Q: The target is a mycobacterial NADPH:quinone reductase-like Zn-dependent oxidoreductase.

Target sequence: MRFDEFVVGHGVAVSAVDEFAGFLVEVGIPADWDSFDSTTGMRVWIWRGDPGIREFCANAVLTMHSVEAVLDADEVFAMLVDQQVQSVPGSHELHRELAAATEGAGGVGTLAMQITHDLGTIDSVSRSRIITTEQETLIAQLTVTALHGSPVDRADVWLTVRTGASTGPVSASHRRGVPVDGRKTVADGR

Starting binder: MSEEAKDILISVLMNIINQLELFYDVDDSEEFYFDDDDDIDDLSIEELLEKLSKIFGIGDGKGGLRLKDEKDMKKFLKMVKKLYDDIISD

A: All structures and outcomes here are computed predictions, not laboratory measurements.

Q: What does L20F do to the binder?

A: It is predicted to be deleterious. Leucine only grazes target M42 and T63, whereas phenylalanine packs against both and against H65. Binder Y24 loses its hold on that histidine, so the ring may be crowding out a useful neighbour. The start remains the reference.

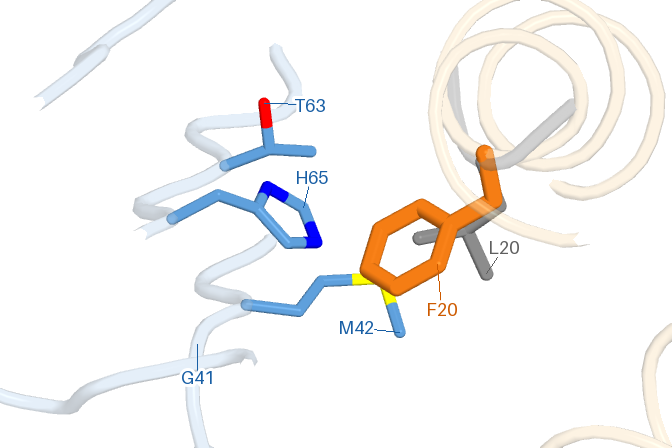
L20F near target M42, T63 and H65, with the old side chain gray, the new one orange and target residues blue. Throughout, dashed lines are the polar contacts of just the one model drawn; the discussion ignores those that don't recur across predictions.

Q: How about E3K+D7S+F56L?

A: This is a better predicted binder and becomes the reference. Position 7 trades a salt bridge with target R54 for hydrogen bonds to the backbone of target I53, E55 and F56, which a small hydroxyl can approach closely. Binder K3 now rests against target R54, and L56 keeps the old contact with target S38. No single change can be given the credit.

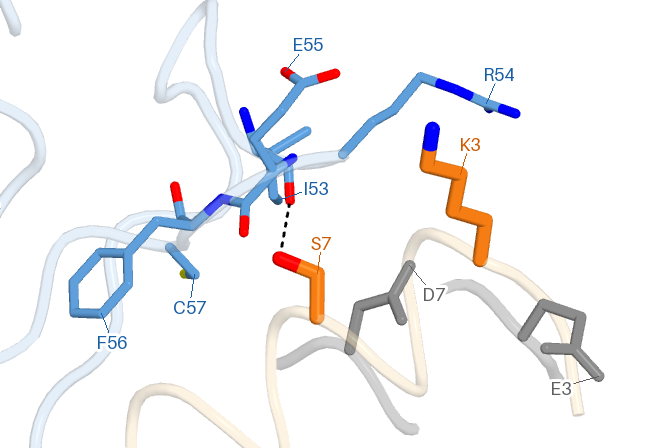
D7S and E3K beside target I53, R54, E55 and F56.

Q: What comes of R66K?

A: It is predicted to be neutral, so the reference stays. Arginine hydrogen-bonds to the backbone of target S38, while lysine merely brushes target D18, T39 and T40. That loop bond appears dispensable.

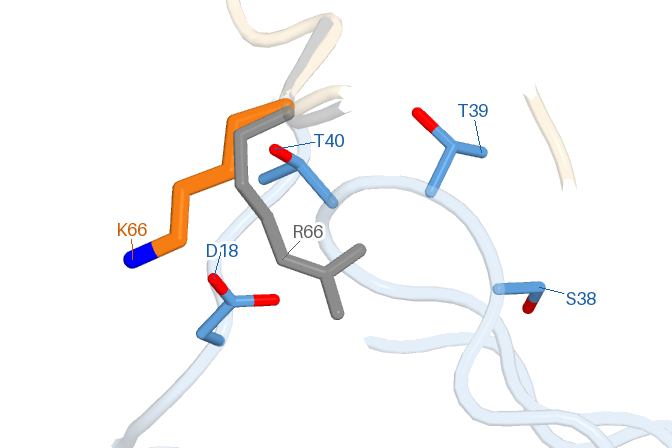
R66K near target D18, S38, T39 and T40.

Q: And E21Q+G63V+Y84K?

A: The result is a large predicted loss. Binder Q21 keeps its backbone bond to target Q83 and adds a hydrogen bond to target S87, but position 84 loses its bond to target H117. Binder L67 also loses its backbone bond to target T40, perhaps because valine restricts the loop where glycine allowed it to bend.

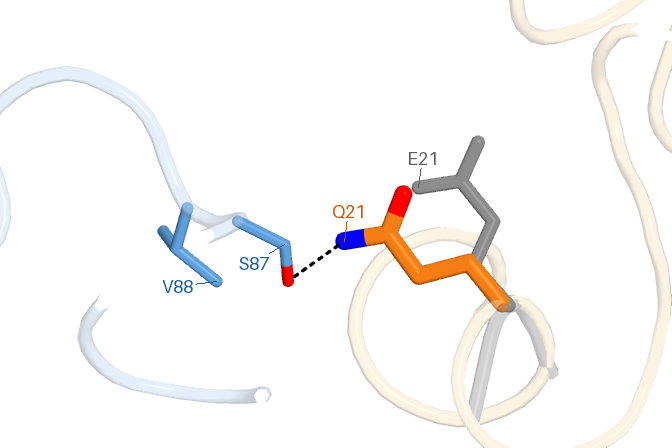
E21Q beside target S87 and V88.

Q: Where does N15M+L20R+F23M lead?

A: To a far poorer predicted binder, with no reliable placement on the target. Methionine cannot reproduce the hydrogen bonds from binder N15 to target N59 and the T143 backbone. Arginine brings charge where leucine lay against target M42, and position 23 gives up a ring nestled among target F3, V14, H65 and I139. Any of these could contribute.

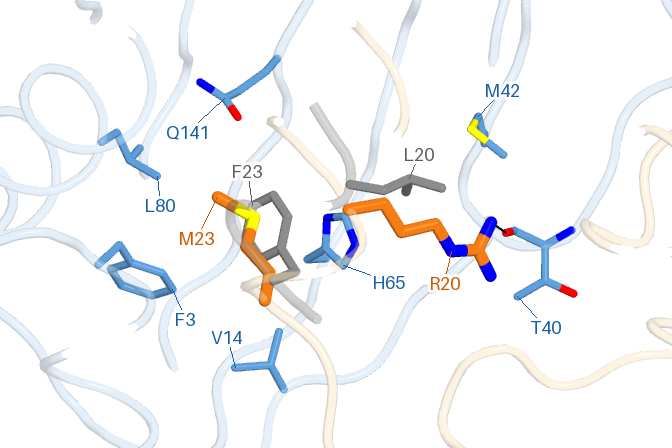
F23M and L20R with target F3, V14, M42 and H65.

Q: What about V12N+Y24F+Y84D?

A: It is predicted to be strongly deleterious, and the binding arrangement is uncertain. A polar amide replaces the valine against target V44 and N59. Position 24 loses the hydroxyl suited to bonding with target H65 and the A16 backbone, and position 84 loses the tyrosine that reached target H117.

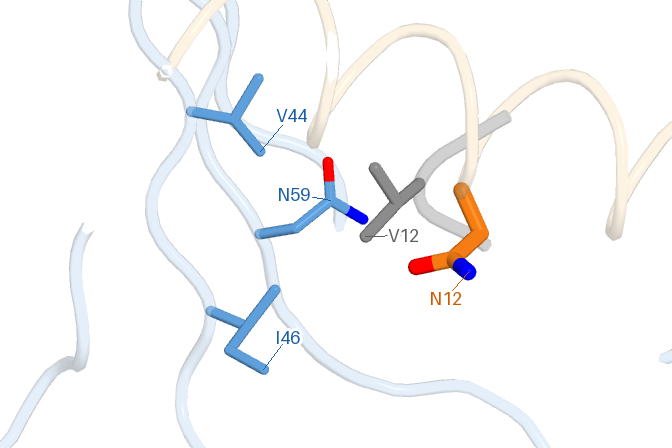
V12N near target V44, I46 and N59, with the variant laid onto the earlier design's pose.

Q: What does Y24L do alone?

A: It gives a predicted loss. Tyrosine packs on target H65 and hydrogen-bonds to it and to the A16 backbone, while leucine finds no lasting partner. Binder loop contacts with target T39 and T40 also go. The site seems to favor a ring with a polar tip.

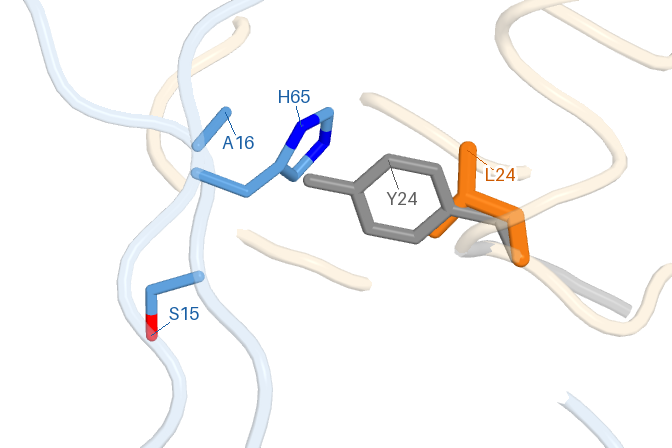
Y24L beside target S15, A16 and H65.

Q: How does I8S+L20N+F23L fare?

A: It is a much poorer predicted binder. In helix 1, isoleucine 8 covers target I46, I53 and C57, but serine reaches only C57. Asparagine 20 scarcely meets target M42, and leucine 23 keeps just target V14 and H65. Reduced hydrophobic burial is a plausible cause.

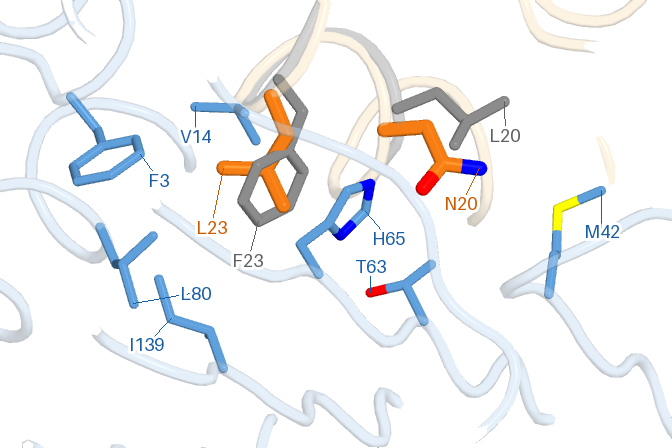
F23L and L20N among target F3, V14, M42, T63 and H65.

Q: And F23L by itself?

A: The prediction is neutral, and the reference is kept. Leucine still packs against target F3, V14 and H65, although it misses I139 and binder Q19 loses its bond to target Q141. An aromatic ring seems optional here, which points to I8S, L20N or the combination for the previous round's loss.

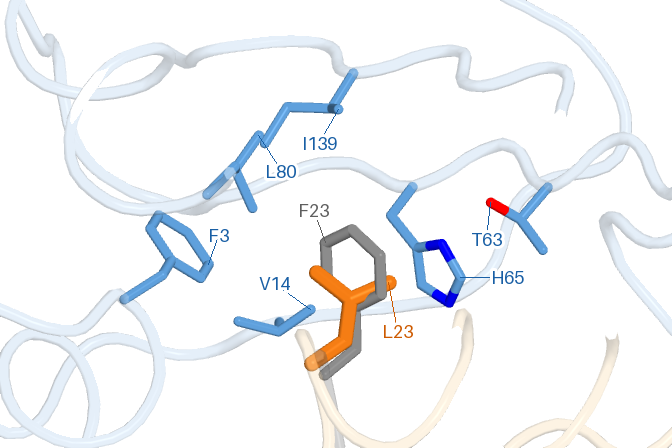
F23L among target F3, V14, H65 and I139.

Q: What happens with S7E+L22F+M73L?

A: A large loss is predicted, and the binder shifts. Glutamate 7 lacks serine's hydrogen bonds to the target backbone. Phenylalanine 22 lies against target M42, leaving leucine's site on target L80, Q83 and Q84, and position 73 lets go of target T39. Both ends of helix 1 are disturbed, so the cause is unresolved.

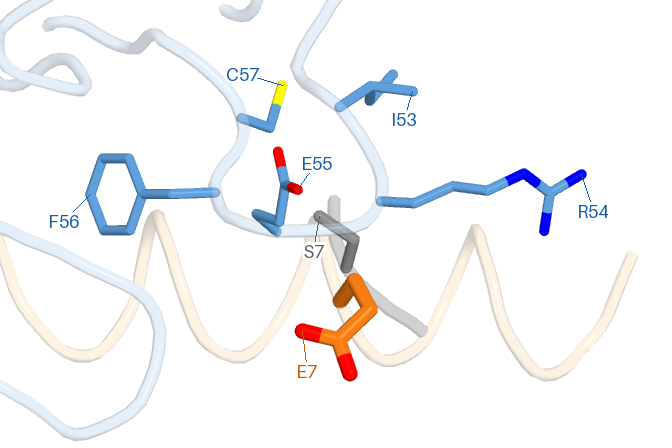
S7E beside target I53, R54, E55 and F56.

Q: How about I8K+N15R+I55Y?

A: This is predicted to be strongly deleterious, with no trustworthy docked structure. Lysine puts charge at the hydrophobic patch of target I46, I53 and C57. Arginine is probably too long for asparagine's close bonds to target N59 and T143. Binder I55 only skims target S38 and T39, leaving tyrosine's role unclear.

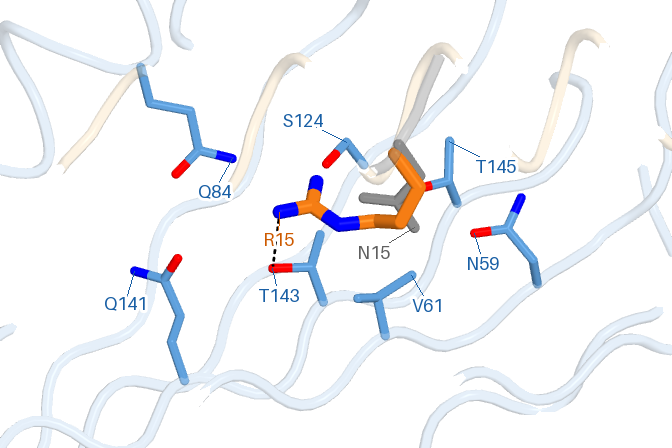
N15R near target N59, V61, T143 and T145.

Q: What does Q19W do?

A: It brings a large predicted loss on its own. Glutamine packs on target V61 and T143 and hydrogen-bonds to Q141 and T143. Tryptophan reaches target Q84 and S126 and keeps a T143 bond, but loses the Q141 bond, while the binder's loop releases target T39. Since F23L sheds that Q141 bond harmlessly, bulk is the likelier problem.

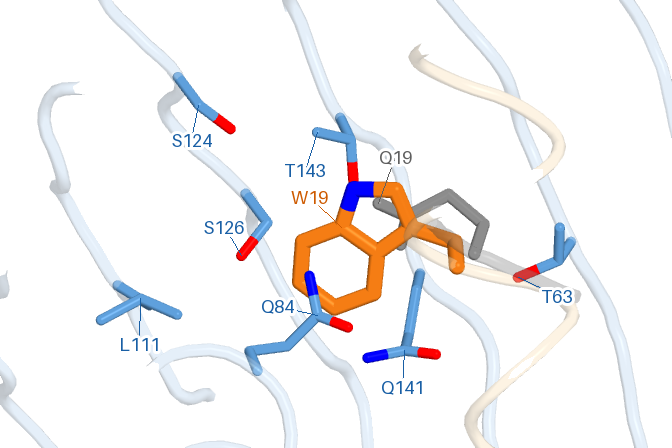
Q19W among target Q84, S126, Q141 and T143.

Q: And E4N+E21W+L67F?

A: The predicted binder is poorer and sits differently. Position 4 still touches target I53, but position 21 loses its backbone bond to target Q83, and position 67 loses its bonds to target T39 and T40. Neither new ring finds a stable partner, and the lost backbone bonds probably reflect the shift.

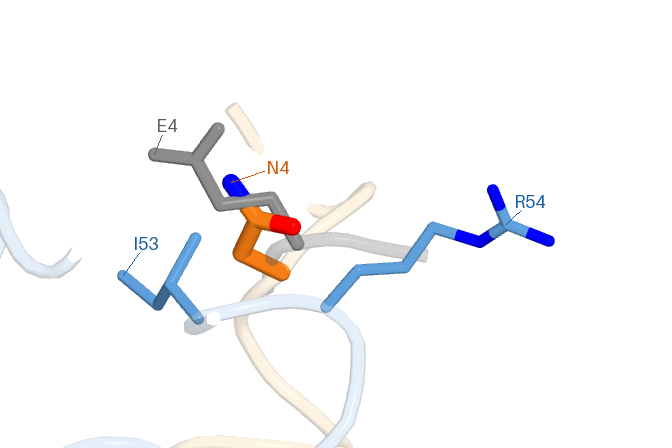
E4N beside target I53 and R54.

Q: What is the effect of K62I?

A: It is predicted to be deleterious. Lysine only just reaches target D37, and isoleucine makes no persistent contact. Binder L65 and L67 lose backbone bonds to target T39 and T40. A weaker charge attraction or an altered loop could be responsible, but the contacts do not settle it.

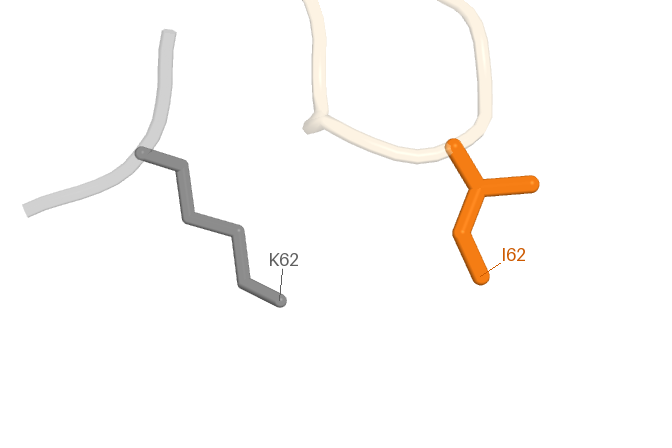
K62I, with the old binder laid onto the new pose and no target residue close enough to draw.

Q: What about E4Y+E21K+F76A?

A: The predicted loss is large, and the binder moves. Tyrosine 4 adds contact with target R54, and lysine 21 retains the backbone bond to target Q83. Alanine 76, in helix 3, gives up phenylalanine's packing on target T39 and M42. It might leave a cavity, though the other changes are not ruled out.

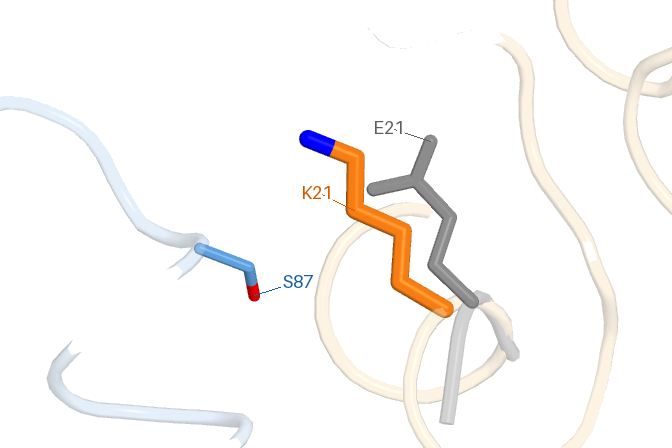
E21K near target S87.

Q: How does F76I fare?

A: It is predicted to be beneficial and becomes the reference. Isoleucine also gives up steady contact with target T39 and M42, so any benefit is presumably indirect. Binder V12 takes over target I46 from binder I8, N15 reaches target T145, and E46 forms a salt bridge with target R48, while loop bonds to target T39 disappear. A medium-sized hydrophobic residue may let the helices settle better.

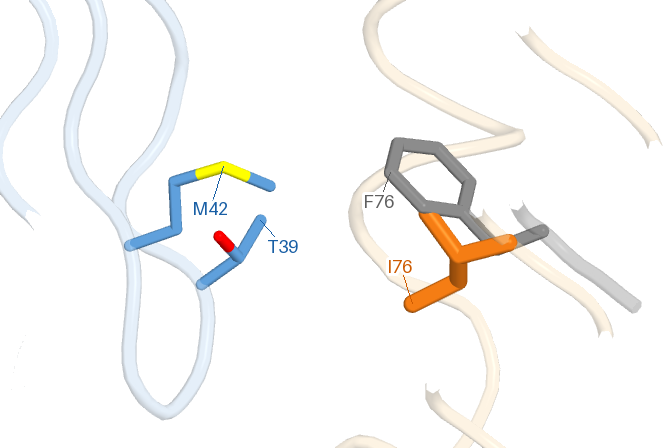
F76I near target T39 and M42.

Q: And M14Y+I58M+I76F?

A: That is a predicted loss. Tyrosine 14 adds target I115 to its contact with H117, methionine 58 grazes target T40, and phenylalanine 76 returns to target M42. Binder V12 leaves target I46, and D60 loses contacts with target T39 and T40. This fits a preference for isoleucine at 76 without isolating it.

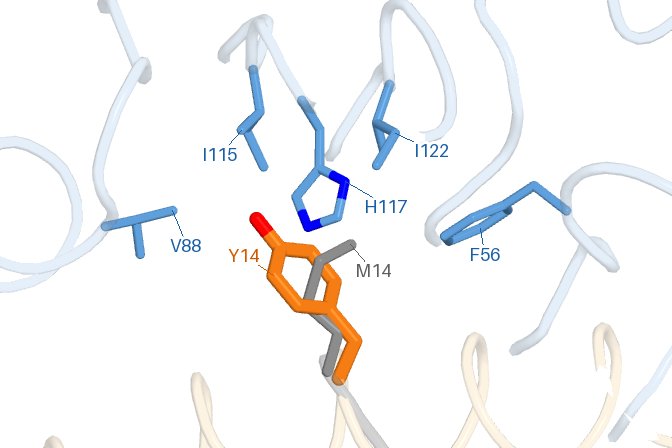
M14Y near target I115, H117 and I122.

Q: Which design is best overall?

A: The one carrying E3K+D7S+F56L+F76I, a much better predicted binder than the start, with a confidently modelled interface.

Its sequence: MSKEAKSILISVLMNIINQLELFYDVDDSEEFYFDDDDDIDDLSIEELLEKLSKILGIGDGKGGLRLKDEKDMKKILKMVKKLYDDIISD

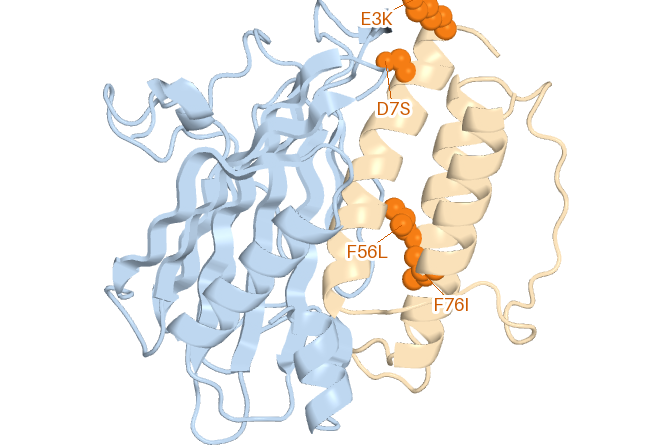
The whole final complex, with the target pale blue, the binder pale orange and side chains that differ from the start as orange spheres.

Q: What does this target want from a binder?

A: The predictions favor a helix pairing hydrophobic patches with compact polar groups. Binder I8, V12, I16 and L20 cover target I53, C57, I46, V44 and M42, while L22 meets target L80 and phenylalanine or leucine at 23 meets target F3 and V14. Binder S7 and S11 bond to the target backbone, N15 and Q19 to target N59, Q141 and T143, and Y24 to target H65. Isoleucine is preferred over phenylalanine at binder position 76, and 66 accepts arginine or lysine.

Single changes argue against tryptophan at binder position 19, phenylalanine at 20, leucine at 24 and isoleucine at 62. Combined changes suggest, less firmly, avoiding polar or charged residues at 8, 12 and 20, and long side chains at 7 and 15.